# Mutating a minibinder against a bacterial glyoxalase-family protein

Our target is a bacterial protein of the glyoxalase/bleomycin resistance/dioxygenase family: MKYMAVLIVVDDIQKSRYFYETILEQKLKMDFGENITFHGDFSIHLKEHFQGIIQGAVNQGRHNNCELYFEHDELENLHTVLQDEGIQFLHSIMEQPWRQKVMRFYDYDGNLIEVGESMDHVAYRLSQEGLEIPEISKTTYLSIPMVKEAIEKYS

We start from this 90-residue helical minibinder: GISKEELEEAAEEYTDFITELIREQDMPNGLSIISAAESYFERESVSRVEKIERMLNNAYLARENFDLSDELEEEALDLIEELEEILENN

The predicted pose of the binder on its target:
Amino acid sequence: MKYMAVLIVVDDIQKSRYFYETILEQKLKMDFGENITFHGDFSIHLKEHFQGIIQGAVNQGRHNNCELYFEHDELENLHTVLQDEGIQFLHSIMEQPWRQKVMRFYDYDGNLIEVGESMDHVAYRLSQEGLEIPEISKTTYLSIPMVKEAIEKYS
Amino acid sequence: GISKEELEEAAEEYTDFITELIREQDMPNGLSIISAAESYFERESVSRVEKIERMLNNAYLARENFDLSDELEEEALDLIEELEEILENN
Repeated sequence: MKYMAVLIVVDDIQKSRYFYETILEQKLKMDFGENITFHGDFSIHLKEHFQGIIQGAVNQGRHNNCELYFEHDELENLHTVLQDEGIQFLHSIMEQPWRQKVMRFYDYDGNLIEVGESMDHVAYRLSQEGLEIPEISKTTYLSIPMVKEAIEKYS
Repeated sequence: GISKEELEEAAEEYTDFITELIREQDMPNGLSIISAAESYFERESVSRVEKIERMLNNAYLARENFDLSDELEEEALDLIEELEEILENN
């Protein structure tokens, strides 16, 4: 058995394309009109058509039982964009015990999205806050070489 | 404008191309994608120009986003030329 992709059901295909392609900066693979495929791999599919395929009703809502995870380093900027677009949050930006910042919100159809800071950016940010490399390594669970490389990457 | 016959001929060639792309590239949910593409094509709220433009854009995206076999690359180029000619005549 081979994993291939996830399919997300949406009410308005072009509105959801704007959300994933423009707001979340996802790279389009193909736009078939009622199915749109993105690199990663995931797709969005028009609810009306999908209900015909499964011969049943799609049960949409904020069920919090599946999520898409993305990485983005400038969470504050994205958070502002999402608020301006009227996106509903499960929770705002919060810091995990390993110092990664994350936030969770919903697409227009109630599908759960998580966006987290890359761990390389976490290491860089902690260095700017004044932590030394061994302490950063211990806190983030990154090796010392990984912390050094991450700091260099963003400097 | 674009005739019904022109649109139907283009759609048939496009569907053949997309079917082969899905098979060659092992695209997930291939039959559902084909069904969705055909459903879009049948929408009365989508103009014939918009339908041709969607097909053209997908032919370009296929060349950009996949490593096509020589045969499928040639089919994509032939399809693009035909679709662009249809648009130029309208």

Let's look at the site. The target offers a stretch from Leu28 to Glu34, with two greasy side chains, Met30 and Phe32, among charged neighbors. It also presents Met4 to Leu7, His45 on a strand, and a helical patch including His49, Phe50 and Ile53. The binder meets this surface mainly with its second and third helices and the loops beside them.

Every structure and every effect on binding here is computed, not measured. At each step we compare a variant with the best design so far, which we call the reference.

## 1. Y40I

Y40I likely makes the binder looser than the reference, by prediction. Tyr40, on the binder's second helix, lies against the target's Gly33; with isoleucine there, the complex cannot be modelled with confidence. Glycine leaves its backbone exposed, and a flat ring may cover it better than a short, branched side chain can. We keep tyrosine.

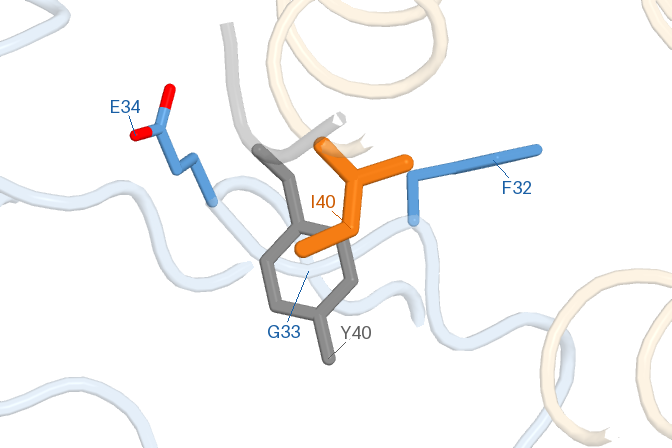
Y40I near Phe32, Gly33 and Glu34, with the old side chain in gray, the new one in orange and target residues in blue. Throughout, dashed lines are the polar contacts of just the one model drawn; only those that persist from model to model count as bonds in the text.

## 2. Y40L

Once Y40L is in the sequence, predicted affinity is lower. Again the contact with Gly33 gives way to an uncertain binding arrangement. Leucine suits a helix better than isoleucine does, so helix preference is an unlikely explanation for both results. The ring, or perhaps its hydroxyl, seems to matter, and Tyr40 stays.

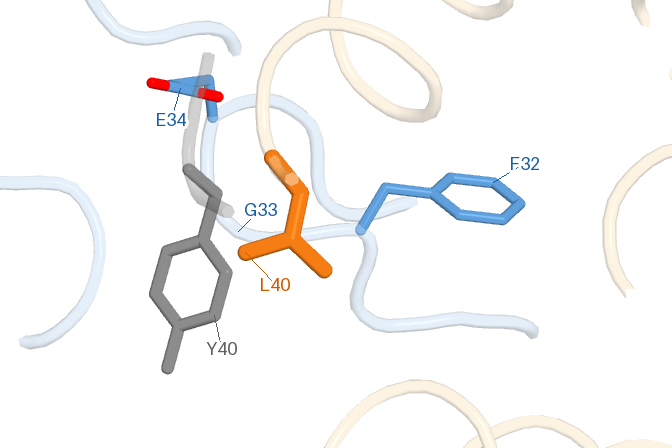
Y40L beside the target's Phe32, Gly33 and Glu34.

## 3. L31D

L31D is predicted to be favorable for binding. Yet neither leucine nor aspartate at this position in the binder's second helix makes a lasting contact with the target, so the contacts don't explain the gain. Aspartate often stabilizes the start of a helix, but here that is only a guess. This variant becomes the reference.

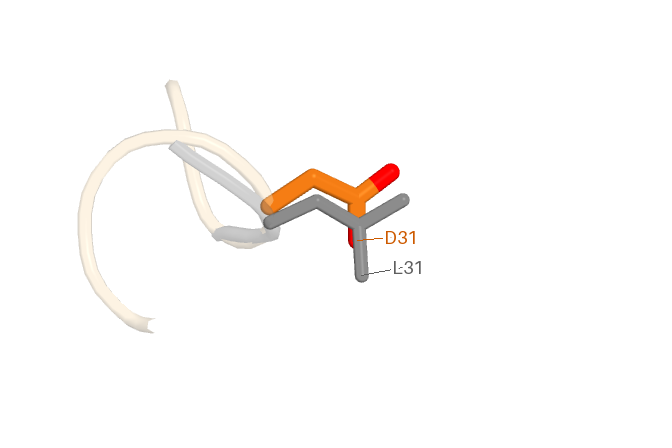
L31D, with no target residue near enough to be drawn.

## 4. N29F

With N29F, the binder is a stronger predicted hit than the reference. Asn29, in the loop before the second helix, only grazes the target's Leu7 and Ser43. Phenylalanine settles against Ala5, Val6 and Leu7. A large nonpolar ring plausibly buries a hydrophobic patch that the small amide leaves mostly uncovered. We carry Phe29 forward.

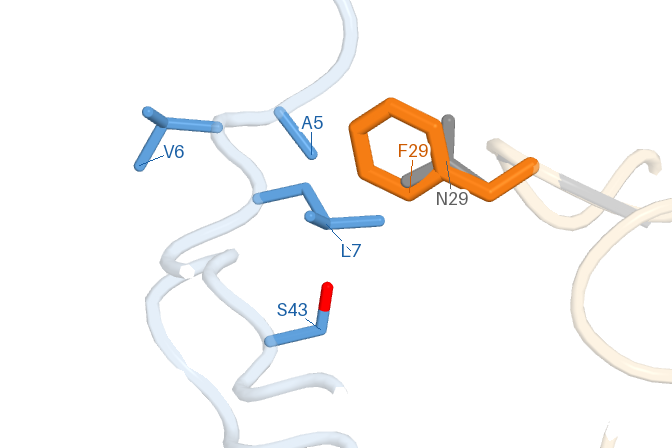
N29F with the target's Ala5, Val6, Leu7 and Ser43.

## 5. Y14W/I33T/F66P

After Y14W/I33T/F66P, predicted binding deteriorates sharply, and no reliable model of the complex emerges. In the reference, the binder's Tyr14 brushes Phe32 from the first helix, Ile33 rests on Phe32 and Asn35 from the second, and the loop residue Phe66 covers Met30.

Tryptophan adds bulk, threonine adds polarity, and proline swaps an aromatic ring for a constrained backbone. Any of these could disturb the packing, and we cannot tell which does. We adopt none.

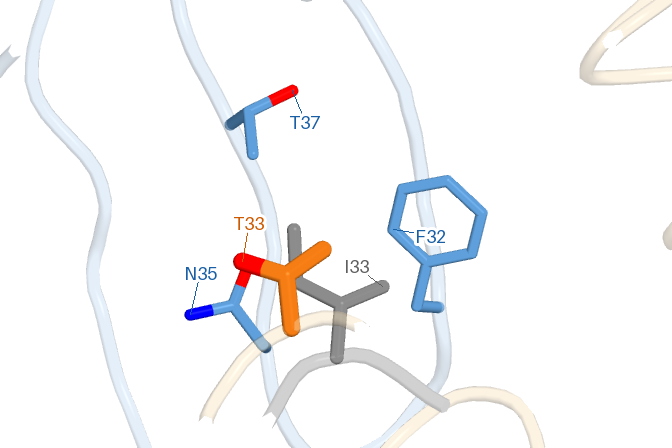
I33T near the target's Phe32, Asn35 and Thr37.

## 6. L61I

L61I is expected to give a looser binder than the reference. Both side chains touch the target's Met30 from the third helix, but farther along, the binder's Asn65 stops packing against His39. Isoleucine branches closer to the backbone, which may shift how this helix sits. Leu61 remains.

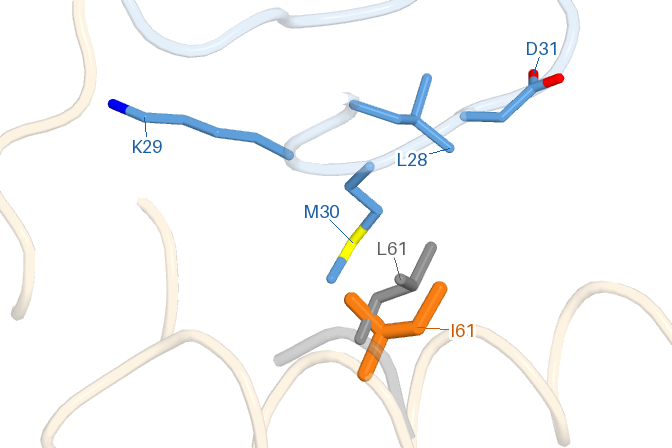
L61I alongside target residues Leu28, Lys29, Met30 and Asp31.

## 7. E42A

With E42A in place, computed affinity is essentially unchanged. Neither glutamate nor alanine, late in the binder's second helix, engages the target steadily. Nearby Tyr40 picks up contact with the target's Glu34, to no evident benefit. This position seems to contribute little, and the reference stands.

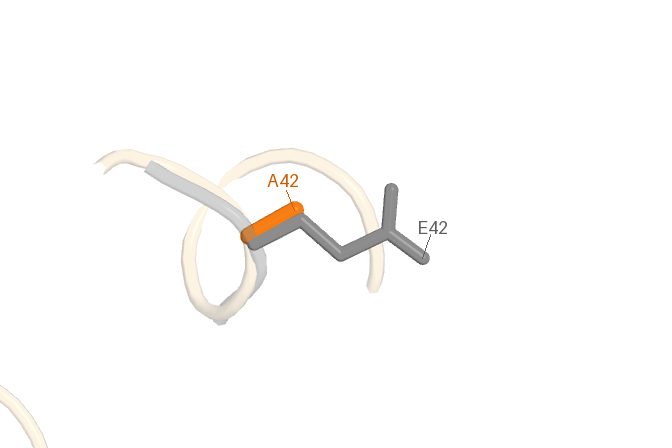
E42A, where no target residue lies close enough to show.

## 8. N58S

N58S is unfavorable for binding in the prediction. Asn58, on the binder's third helix, does two jobs: it packs against Met30 and hydrogen-bonds to the backbone of Asp31. The shorter serine keeps only the hydrogen bond.

Elsewhere, the binder's Ala37 loses Phe32, while Ala36, Tyr40 and Leu61 gain contact with His49, Glu34 and Leu28, respectively. Those additions apparently don't compensate for thinner cover over Met30 and Phe32. We keep asparagine.

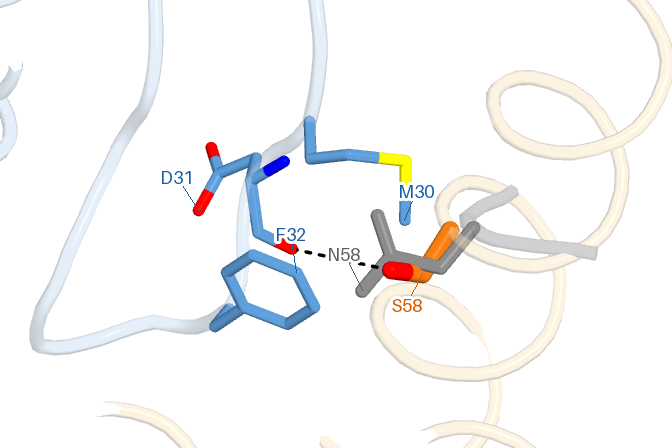
N58S next to the target's Met30, Asp31 and Phe32.

## 9. M27N/A36F/F66L

The binder with M27N/A36F/F66L is a much weaker predicted hit, and its placement on the target becomes uncertain. Beforehand, the binder's loop residues Met27 and Phe66 lie on Phe32 and Met30, respectively, and Ala36 in the second helix sits against Glu34.

Asparagine and leucine offer less nonpolar surface than the residues they replace, while phenylalanine may not fit in an alanine's space. These possibilities remain entangled, and we drop all three mutations.

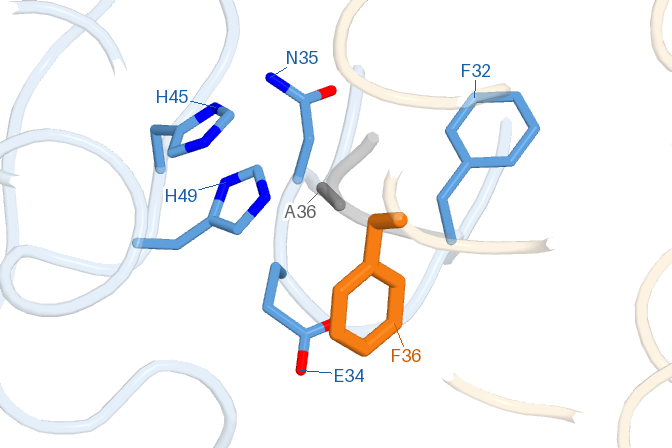
A36F among the target's Phe32, Glu34, Asn35, His45 and His49.

## 10. E13S/S32L/A37M

After E13S/S32L/A37M, modelled binding improves. Position 13, on the binder's first helix, has no stable contact before or after. On the second helix, Ser32 only skims His45, His49 and Ile53, whereas leucine packs against His45 and Ile53. Met37 keeps alanine's contact with Phe32, using a longer, flexible side chain. The binder's Tyr40 also gains Glu34, and Arg54 gains Phe32.

Fuller hydrophobic packing is a reasonable interpretation, though no single mutation can take the credit. All three enter the reference.

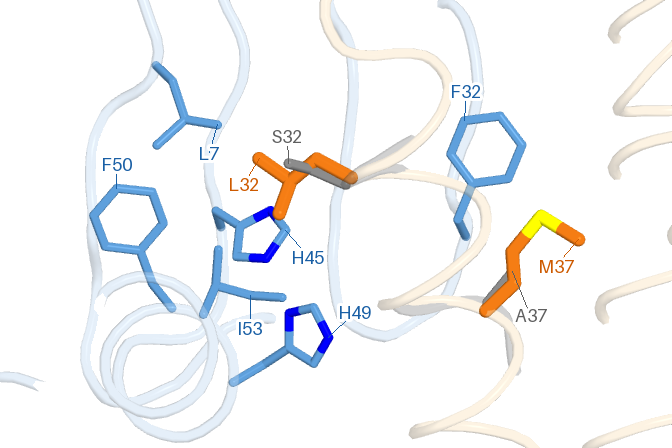
S32L and A37M with the target's Leu7, Phe32, His45, His49, Phe50 and Ile53.

## 11. L32M

L32M likely leaves the binder neither tighter nor looser in the model. Leucine touches the target's His45 and Ile53; methionine keeps Ile53 and trades His45 for Phe50. This patch seems to accept either medium-sized hydrophobic residue. With nothing gained, we stay with leucine.

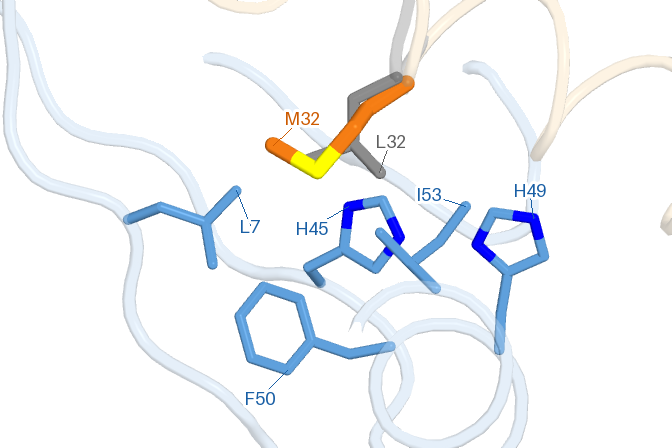
L32M facing the target's Leu7, His45, His49, Phe50 and Ile53.

## 12. Y40T/N65H/F66W

Once Y40T/N65H/F66W is introduced, predicted affinity is far lower. Locally, things look plausible. Thr40 still touches Gly33 and replaces tyrosine's packing on Glu34 with hydrogen bonds to the backbone of Phe32 and Glu34. His65, on the third helix, keeps asparagine's packing and hydrogen bond with His39, moves its backbone partner from Lys29 to Leu28, and packs on Lys29. Trp66 keeps Met30 and adds Lys29.

However, the binder's Arg54 loses its packing and salt bridge with Asp31, although it also leaves the like-charged Arg17. Losing that salt bridge or the Tyr40 ring could outweigh the new contacts, but neither is isolated here. The reference holds.

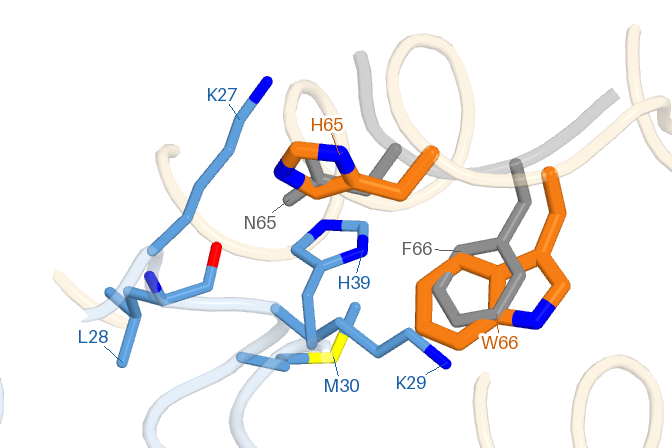
N65H and F66W beside the target's Lys27, Leu28, Lys29, Met30 and His39.

## 13. N58D

N58D is computed to be neutral for binding. Like asparagine, aspartate packs against Met30 and hydrogen-bonds to the backbone of the target's Asp31, and it now packs on Asp31 too. Together with the serine result, this suggests that size and reach matter more here than charge. We retain Asn58.

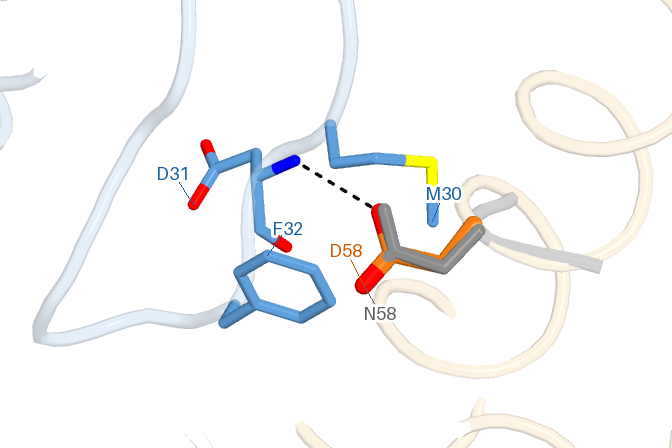
N58D with the target's Met30, Asp31 and Phe32.

## 14. D26S/M37F/L61F

With D26S/M37F/L61F, we have a far weaker predicted hit, with no trustworthy binding geometry. In the reference, the binder's loop residue Asp26 forms a salt bridge with Lys2, Met37 rests on Phe32, and Leu61 on Leu28 and Met30. Serine gives up the charge, and two rigid rings may crowd the interface. This step alone cannot separate those effects, and nothing carries forward.

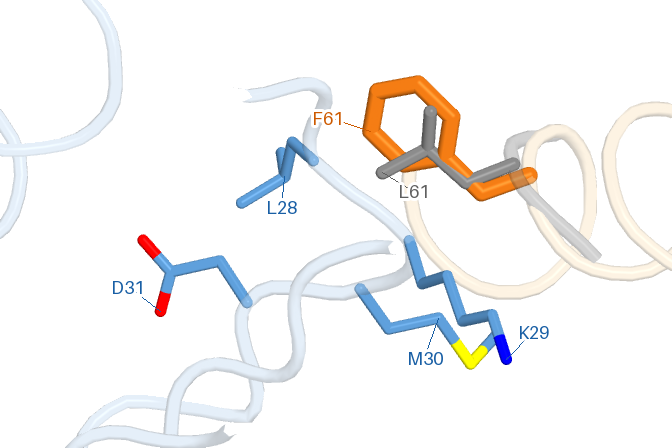
L61F near the target's Leu28, Lys29, Met30 and Asp31.

## 15. M37F

After M37F alone, predicted binding deteriorates greatly. The new ring still touches the target's Phe32, but the binder's Arg54 loses its packing against Phe32 and Gly33. Perhaps phenylalanine crowds a space where alanine fits and methionine can bend. This mutation could account for the previous result by itself, which leaves D26S and L61F unresolved. Met37 stays.

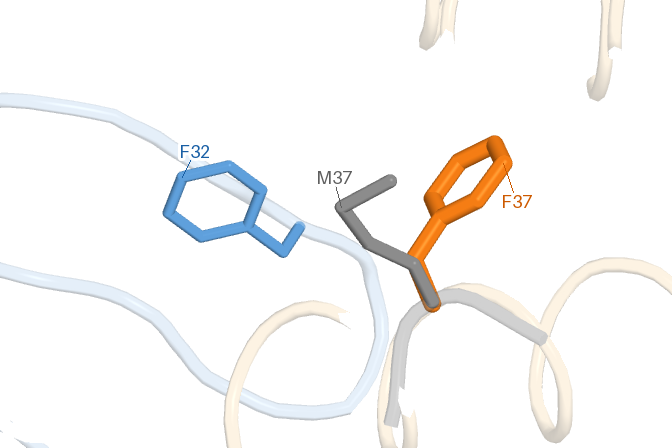
M37F beside the target's Phe32.

## 16. M37R/S39T/R54Y

M37R/S39T/R54Y is expected to make the binder far looser than the reference. Arg37 exchanges methionine's packing on Phe32 for a backbone hydrogen bond with Glu34. Thr39 merely grazes Glu34, to which serine was hydrogen-bonded. Tyr54 packs on Asp31 and hydrogen-bonds to the backbone of Asp31 and Gly33, but gives up arginine's salt bridge and its packing on Phe32 and Gly33.

The binder's Tyr40 also loses Gly33 and Glu34, and Arg43 loses its salt bridge to Glu34. New contacts from Ile22, Leu32 and Ile33, and relief from the like-charged Arg17, apparently fall short. We can't single out a cause, and we keep the reference.

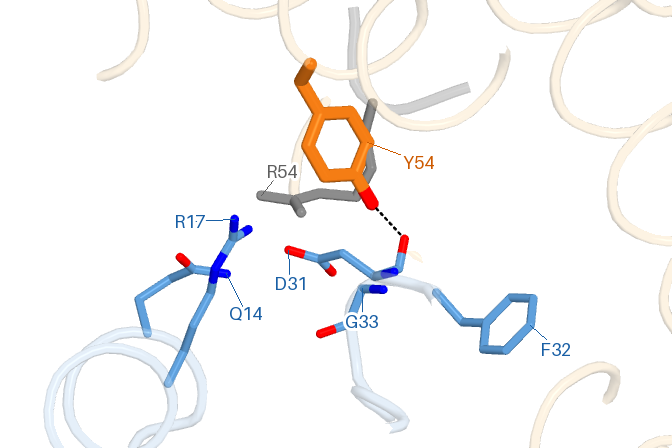
R54Y with the target's Gln14, Arg17, Asp31, Phe32 and Gly33.

## What this target wants

The best design overall comes from step 10 and carries E13S/N29F/L31D/S32L/A37M. It is predicted to bind far better than the starting design, with a confidently modelled interface.

Here is its sequence: GISKEELEEAAESYTDFITELIREQDMPFGDLIISAMESYFERESVSRVEKIERMLNNAYLARENFDLSDELEEEALDLIEELEEILENN

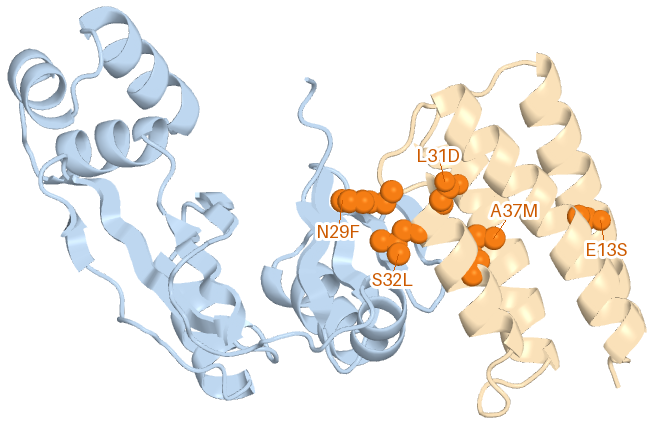
The whole final complex, with the target in pale blue, the binder in pale orange and side chains that differ from the start as orange spheres.

The predictions favor well-fitted cover for the target's Phe32 and Met30. The binder's Ile18, Ile33 and Met37 surround the first, and Leu61, Ala62 and Phe66 the second. Around that core, they favor an aromatic ring at binder position 29 over Ala5 to Leu7, tyrosine at 40 over Gly33, and leucine or methionine at 32 against Ile53. Aspartate at 31 is also preferred to leucine, for reasons we cannot see.

Polar contacts complete the modelled interface. Binder position 58 does best with asparagine or aspartate, which reaches both Met30 and the Asp31 backbone. Arg54 pairs with the target's Asp31, Arg43 with Glu34 and Glu48, and Asp26 with Lys2. Ser35, Ser39 and Asn65 hydrogen-bond to His49, Glu34 and His39, respectively. None of these pairings is tested by a single mutation.

The predictions argue against phenylalanine at 37, leucine or isoleucine at 40, serine at 58 and isoleucine at 61. Above all, they favor filling out loosely covered hydrophobic patches while preserving the close fit from the target's Met30 to Glu34.